A lone glutamate sits on a helix of our target, among phenylalanines, glutamines and aliphatic side chains. It is the only acidic residue at the site we are looking at, on the bacterial sulfurtransferase complex subunit TusC.

Here is the target: MSAEAMKKVLVVMRHAPYGTFYAFEGLQTLLIMGAYELDLGVAFVDDGVYVITRNQNPKALQVKQVAQTFPALPDFEVHRFYVLEDSLKERGLTLDDLVIQPQVIDRAALAALFEEHAAVLPF

And here is our starting minibinder, with 74 residues in three helices: SKEDKKLDRLIDLYQKYIEAGDYKGAKETYKKIMILHFKRIHRMAEKMKNPKESEIREIIIKLADENIKKLLNQ

Here is the predicted structure of the unmutated complex.
Amino acid sequence: MSAEAMKKVLVVMRHAPYGTFYAFEGLQTLLIMGAYELDLGVAFVDDGVYVITRNQNPKALQVKQVAQTFPALPDFEVHRFYVLEDSLKERGLTLDDLVIQPQVIDRAALAALFEEHAAVLPF
Amino acid sequence: SKEDKKLDRLIDLYQKYIEAGDYKGAKETYKKIMILHFKRIHRMAEKMKNPKESEIREIIIKLADENIKKLLNQ
């Protein structure tokens, strides 16, 4: 056993919740992996920032369900949330636009997260 | 893709069952959605080539397969 008792896994949300299934799959993967005693983090980058944006289009059931579930993830042992500052700025978004309050990070911090985790799972 | 279209159809059908109050149909449709999801997760994990990720890859494959088995036994 290494110095780490729990393996760190970073789920990277890269796709908007509209028109694809990636955001739903990322969320479901987080919910299920909690049962395996993993140290889970979530980073929202590029269009993935829209996954946690308020006032999403209510016509897509999976989009509404995904956005509503992220605030509850700490109850499922997911406590670390990050958002790339550049991705927010490029889209004209601020933390006030989001349904959770992730730690705002720059690109250097994001690279450090990738190095820190035993696996990085992109969605 | 053909699989993406299948998922879209199943999600639409699930929503139709919920709106109609047909919860038995909704349950069976949700089961099909989740089986397809875990098959996709299994395939994603098989494509993980980084040697540092091998333990996590095995956990994900096990997770996906166990959940498919549970769903098929319902």

Each round makes one mutation in the best design so far. However plausible they look, the structures and binding effects are all computed, and none is measured.

## Round 1: Y30I

We begin with Y30I, in the binder's second helix, and predicted affinity decreases sharply. Tyr30 only grazes the target's Gln28, yet with isoleucine the binder has no reliable modelled position. So light a contact doesn't explain the loss.

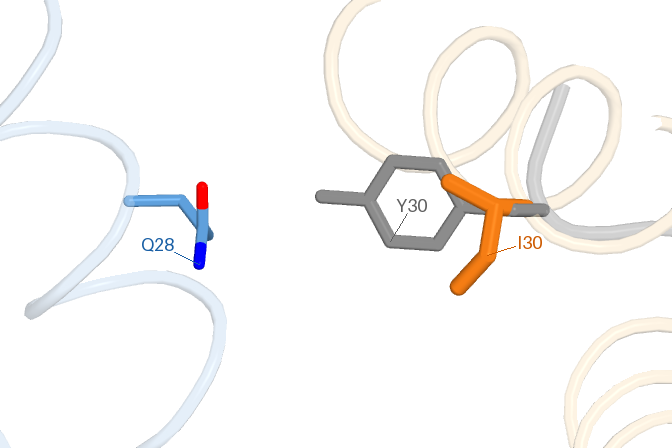
Y30I laid onto the earlier pose near the target's Gln28, with the old side chain gray, the new one orange and target residues blue. Dashes in these pictures mark polar contacts in a single prediction; the text goes by what most predictions agree on, which may be fewer bonds.

## Round 2: H37N

H37N, on the same helix, is expected to hurt badly. His37 hydrogen-bonds to the target's Glu25, our glutamate, and rests against both it and Gln28. With asparagine, no convincing complex emerges. Perhaps the smaller amide cannot match the ring's reach and packing.

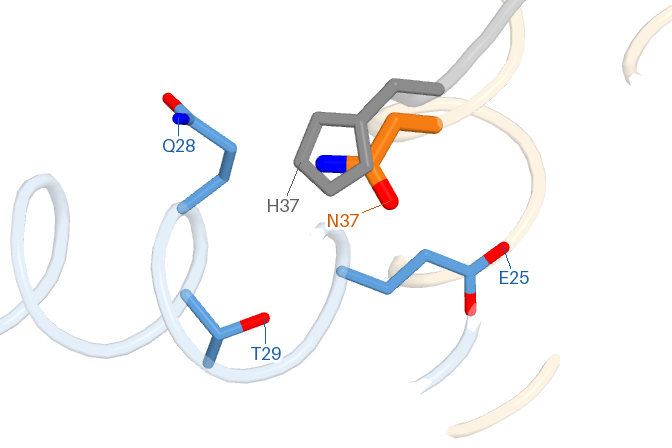
H37N beside the target's Glu25, Gln28 and Thr29.

## Round 3: E53L

With E53L, in the third helix, predicted affinity decreases steeply. Glu53 lies against the target's Ala119 and hydrogen-bonds to the backbone of Val120. Leucine's side chain cannot make that bond, which may be why the binder's placement becomes uncertain.

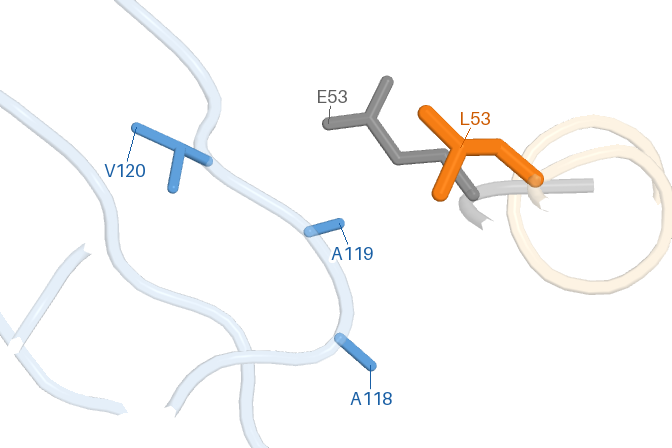
E53L overlaid on the earlier pose, with the target's Ala118, Ala119 and Val120.

## Round 4: F38W

Back in the second helix, F38W is expected to hurt a great deal. Phe38 leans on the target's Ile32, while the tryptophan variant finds no clear docking position. The larger ring plausibly doesn't fit.

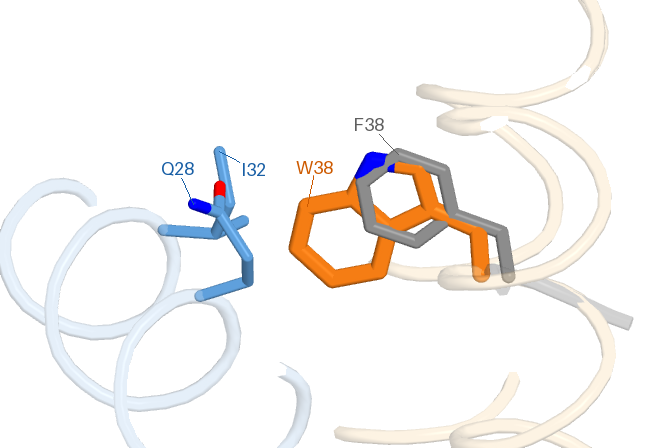
F38W placed on the earlier pose, near the target's Gln28 and Ile32.

## Round 5: Y23S

Next is Y23S, and predicted affinity increases. At this second-helix position, neither tyrosine nor serine makes lasting contact with TusC, so the contacts offer no explanation. We carry Ser23 forward.

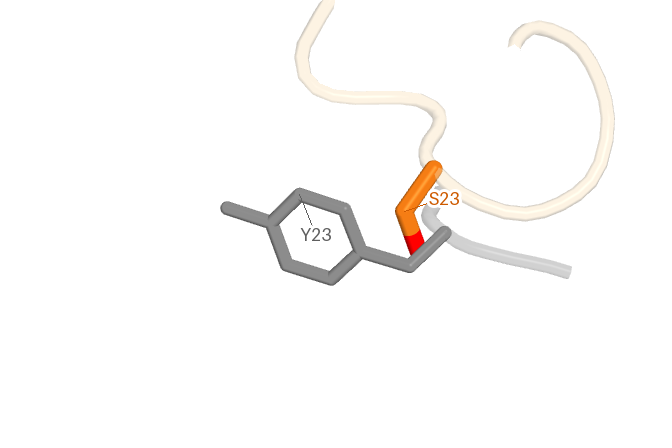
Y23S, with no target residue close enough to be drawn.

## Round 6: R40Y

R40Y brings a large decrease in predicted affinity. From the second helix, Arg40 lies along the target's Glu25 and forms a salt bridge with it. The tyrosine variant cannot be placed with confidence, possibly because that charge pairing is gone.

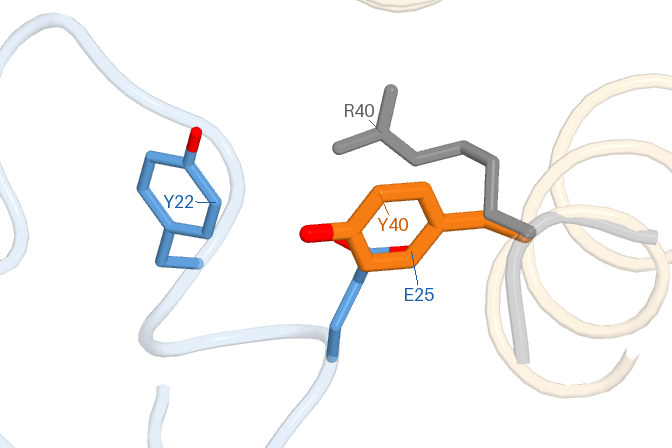
R40Y superimposed on the earlier pose, with the target's Tyr22 and Glu25.

## Round 7: Y30V

Y30V is expected to hurt severely. In the best design so far, Tyr30 nestles against the target's Phe24 and Leu61; with valine, the binding arrangement is unresolved. Valine and isoleucine are both short and beta-branched, so they may lack the ring's reach, suit the helix poorly, or both.

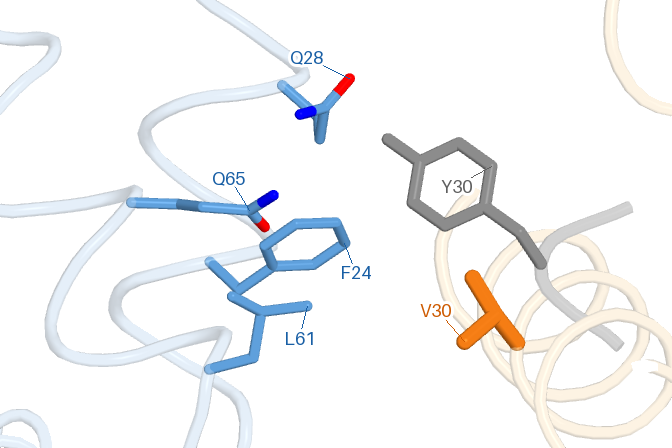
Y30V among the target's Phe24, Gln28, Leu61 and Gln65.

## Round 8: H37K

Now H37K, and predicted affinity decreases greatly. Lysine could in principle pair with the target's Glu25, but histidine's hydrogen bond and packing give way to an ill-defined complex. Taken with asparagine, this suggests that the ring's shape matters.

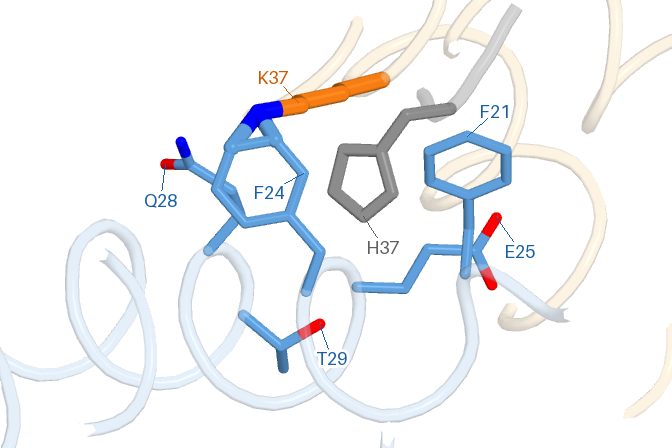
H37K with the target's Phe21, Phe24, Glu25, Gln28 and Thr29.

## Round 9: L63G

With L63G, in the third helix, predicted affinity increases greatly. Leu63 presses on the target's Met33 and Tyr36, whereas glycine just brushes Ile32.

Elsewhere, the binder's Asp4 and His37 pick up the target's Phe21, and the binder's Tyr30 gains a hydrogen bond to Gln65. Meanwhile the binder's Ile33, His37 and Ile41 let go of the target's Phe21, Gln28 and Phe123, respectively. Glycine usually destabilizes a helix, but removing bulk here may let the whole binder settle differently. We keep Gly63 alongside Ser23.

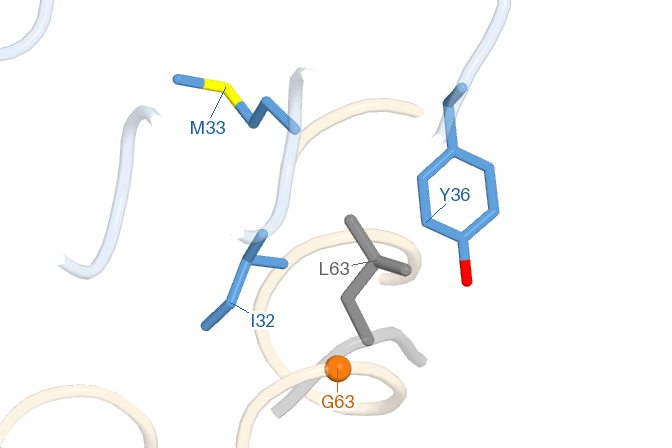
L63G opposite the target's Ile32, Met33 and Tyr36.

## Round 10: I41R

I41R, in the second helix, is expected to hurt badly. Ile41 fits against the target's Glu25 and Gln28. Arginine keeps only Glu25, adding a salt bridge to it. But the binder's His37 loses its hydrogen bonds to the target's Glu25 and Gln62, and its Asp4 leaves Phe21. The new charge pair seems to disrupt a more valuable arrangement.

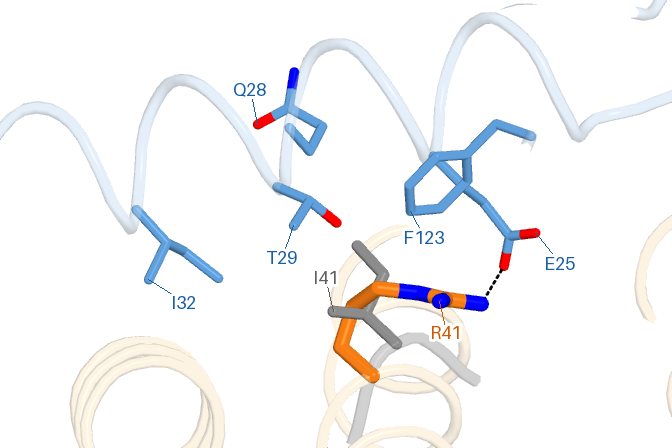
I41R surrounded by the target's Glu25, Gln28, Thr29, Ile32 and Phe123.

## Round 11: N67Y

N67Y leaves predicted affinity about the same. Asn67, in the third helix, hardly reaches the target's Ile32. Tyrosine makes fuller contact, to no evident benefit, so asparagine stays.

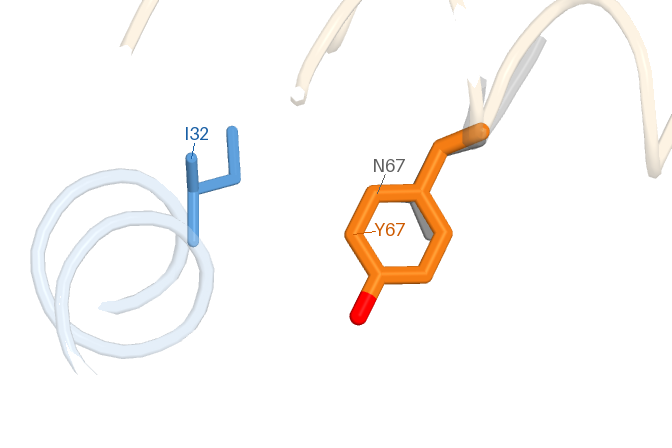
N67Y next to the target's Ile32.

## Round 12: R40Y

R40Y returns, now with Gly63 present, and predicted affinity decreases. Tyrosine still touches the target's Glu25 but forms no salt bridge, and the binder's Asp4 loses the target's Phe21. Two losses in two backgrounds suggest that the positive charge matters.

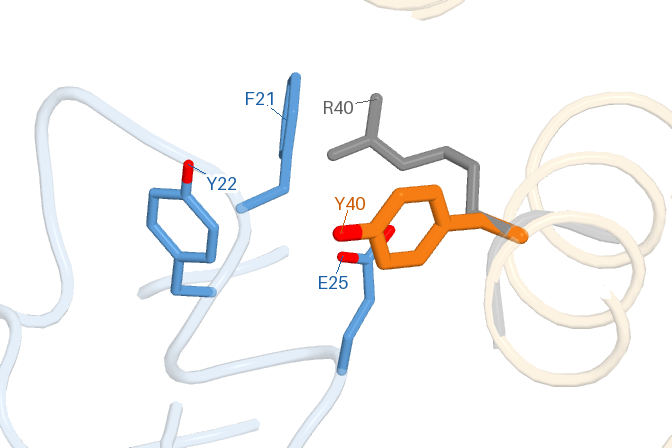
R40Y near the target's Phe21, Tyr22 and Glu25.

## Round 13: I11N

In the first helix, I11N is expected to help. Ile11 sits against the target's Phe21 and Gln62; asparagine trades that packing for a hydrogen bond to Gln62. The binder's Phe38 also gains the target's Gln28, while its Tyr14 loses Leu61. An amide can both donate and accept hydrogen bonds, which probably suits a neighboring glutamine. Asn11 joins the best design so far.

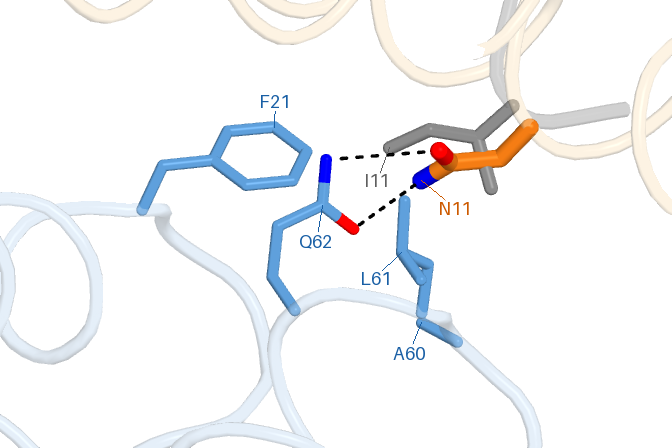
I11N with the target's Phe21, Ala60, Leu61 and Gln62.

## Round 14: A64V

After A64V, predicted affinity is essentially unchanged. Either side chain only skims the target's Ile32 from the third helix. The binder's Met34 replaces Phe38 against the target's Gln28, and its Lys52 reaches Ala118, with no apparent net gain. We retain alanine.

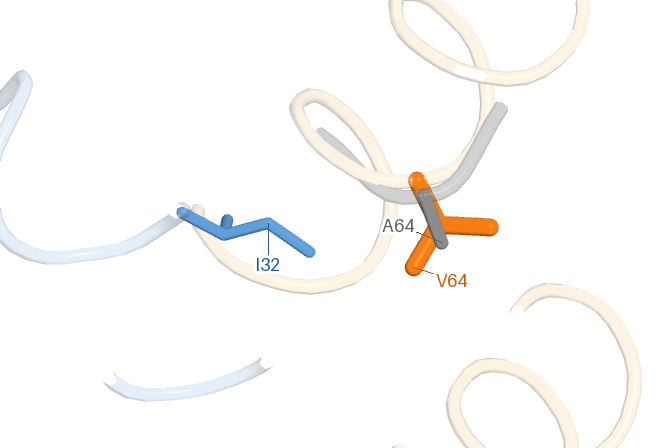
A64V beside the target's Ile32.

## Round 15: F38R

For F38R, predicted affinity decreases sharply. Phe38 now covers the target's Gln28 and Ile32, while arginine offers just a hydrogen bond to Gln28. The binder's Ile56 gains the target's Lys7, but its His37 loses both bonding and packing with Gln62. Recalling tryptophan, we can infer a preference for a nonpolar side chain of phenylalanine's size.

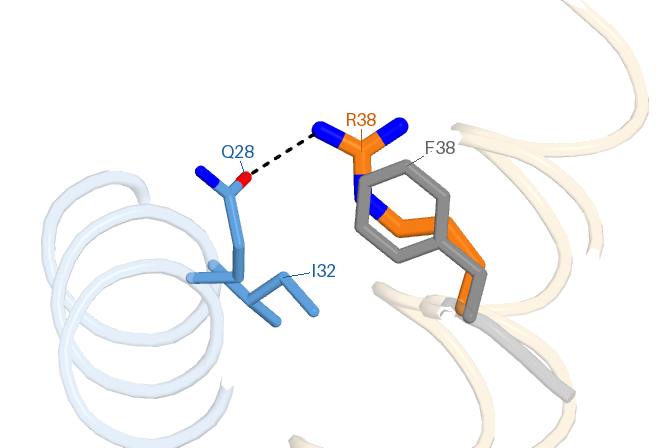
F38R facing the target's Gln28 and Ile32.

## Round 16: N67M

N67M is expected neither to help nor to hurt. Asparagine's faint touch on the target's Ile32 gives way to no consistent contact. With tyrosine also neutral, this position appears to contribute little, and Asn67 remains.

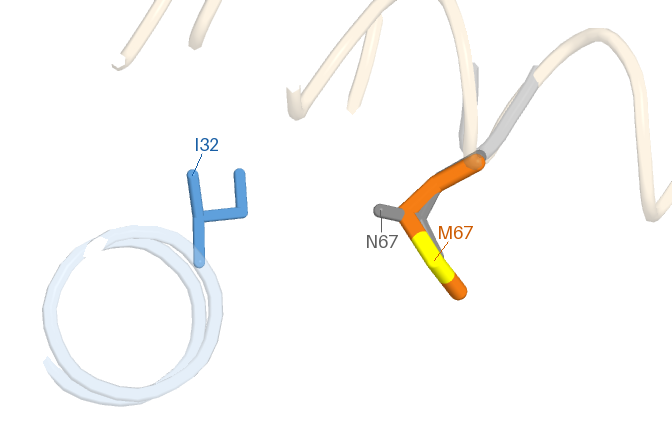
N67M near the target's Ile32.

## Round 17: R40K

With R40K, predicted affinity holds roughly steady. Lysine preserves both the packing and the salt bridge with the target's Glu25. Set against tyrosine, that points to charge as the useful feature. Arg40 stays.

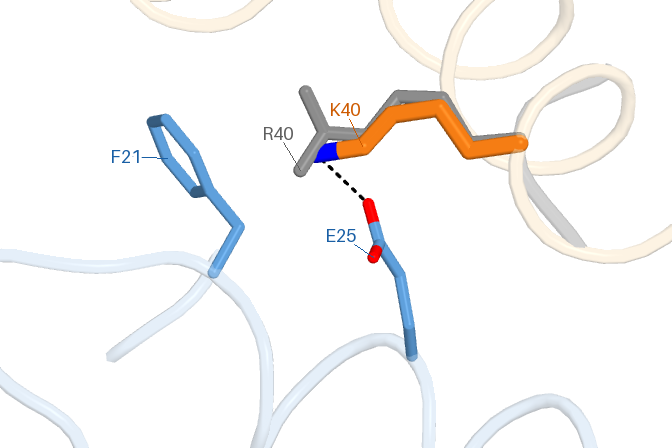
R40K alongside the target's Phe21 and Glu25.

## What TusC wants from a binder

The best design overall is I11N/Y23S/L63G, with a confidently modelled interface and a predicted affinity far above that of the start.

Here is its sequence: SKEDKKLDRLNDLYQKYIEAGDSKGAKETYKKIMILHFKRIHRMAEKMKNPKESEIREIIIKGADENIKKLLNQ

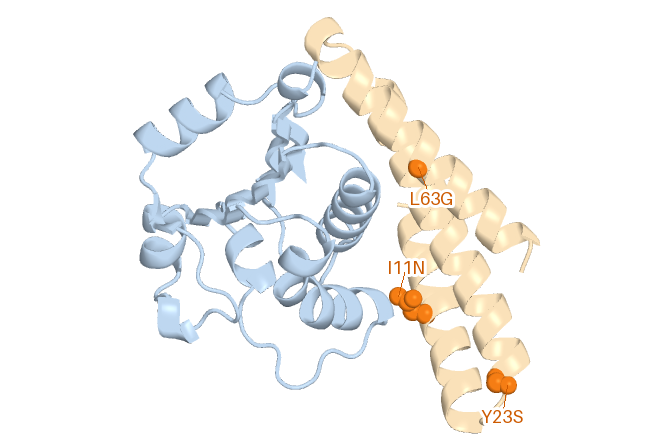
The final complex, with TusC pale blue, the binder pale orange and the side chains that differ from the start as orange spheres.

So, back to our glutamate. The predictions favor a second helix that meets the target's Glu25 with a histidine at 37 and a positive charge, arginine or lysine, at 40. Around these, they favor Phe38 and Ile41 for packing against the target's helix, and Tyr30 for reaching its Leu61 and Gln65.

On the flanks, they favor asparagine at 11, bonding to the target's Gln62, and glutamate over leucine at 53, by the target's Ala119. Glycine is preferred to leucine at 63, as is serine to tyrosine at 23, away from the interface. The binder's Met44, Met48, Ile56, Ile59 and Ile60 cover a largely nonpolar surface in the model, though no round tests them.

The predictions discourage short branched residues at 30, asparagine or lysine at 37, tryptophan at 38 and tyrosine at 40, and show no gain from the mutations at 64 and 67. They also warn against arginine at 38 or 41, where a new polar contact comes at the expense of those His37 already makes.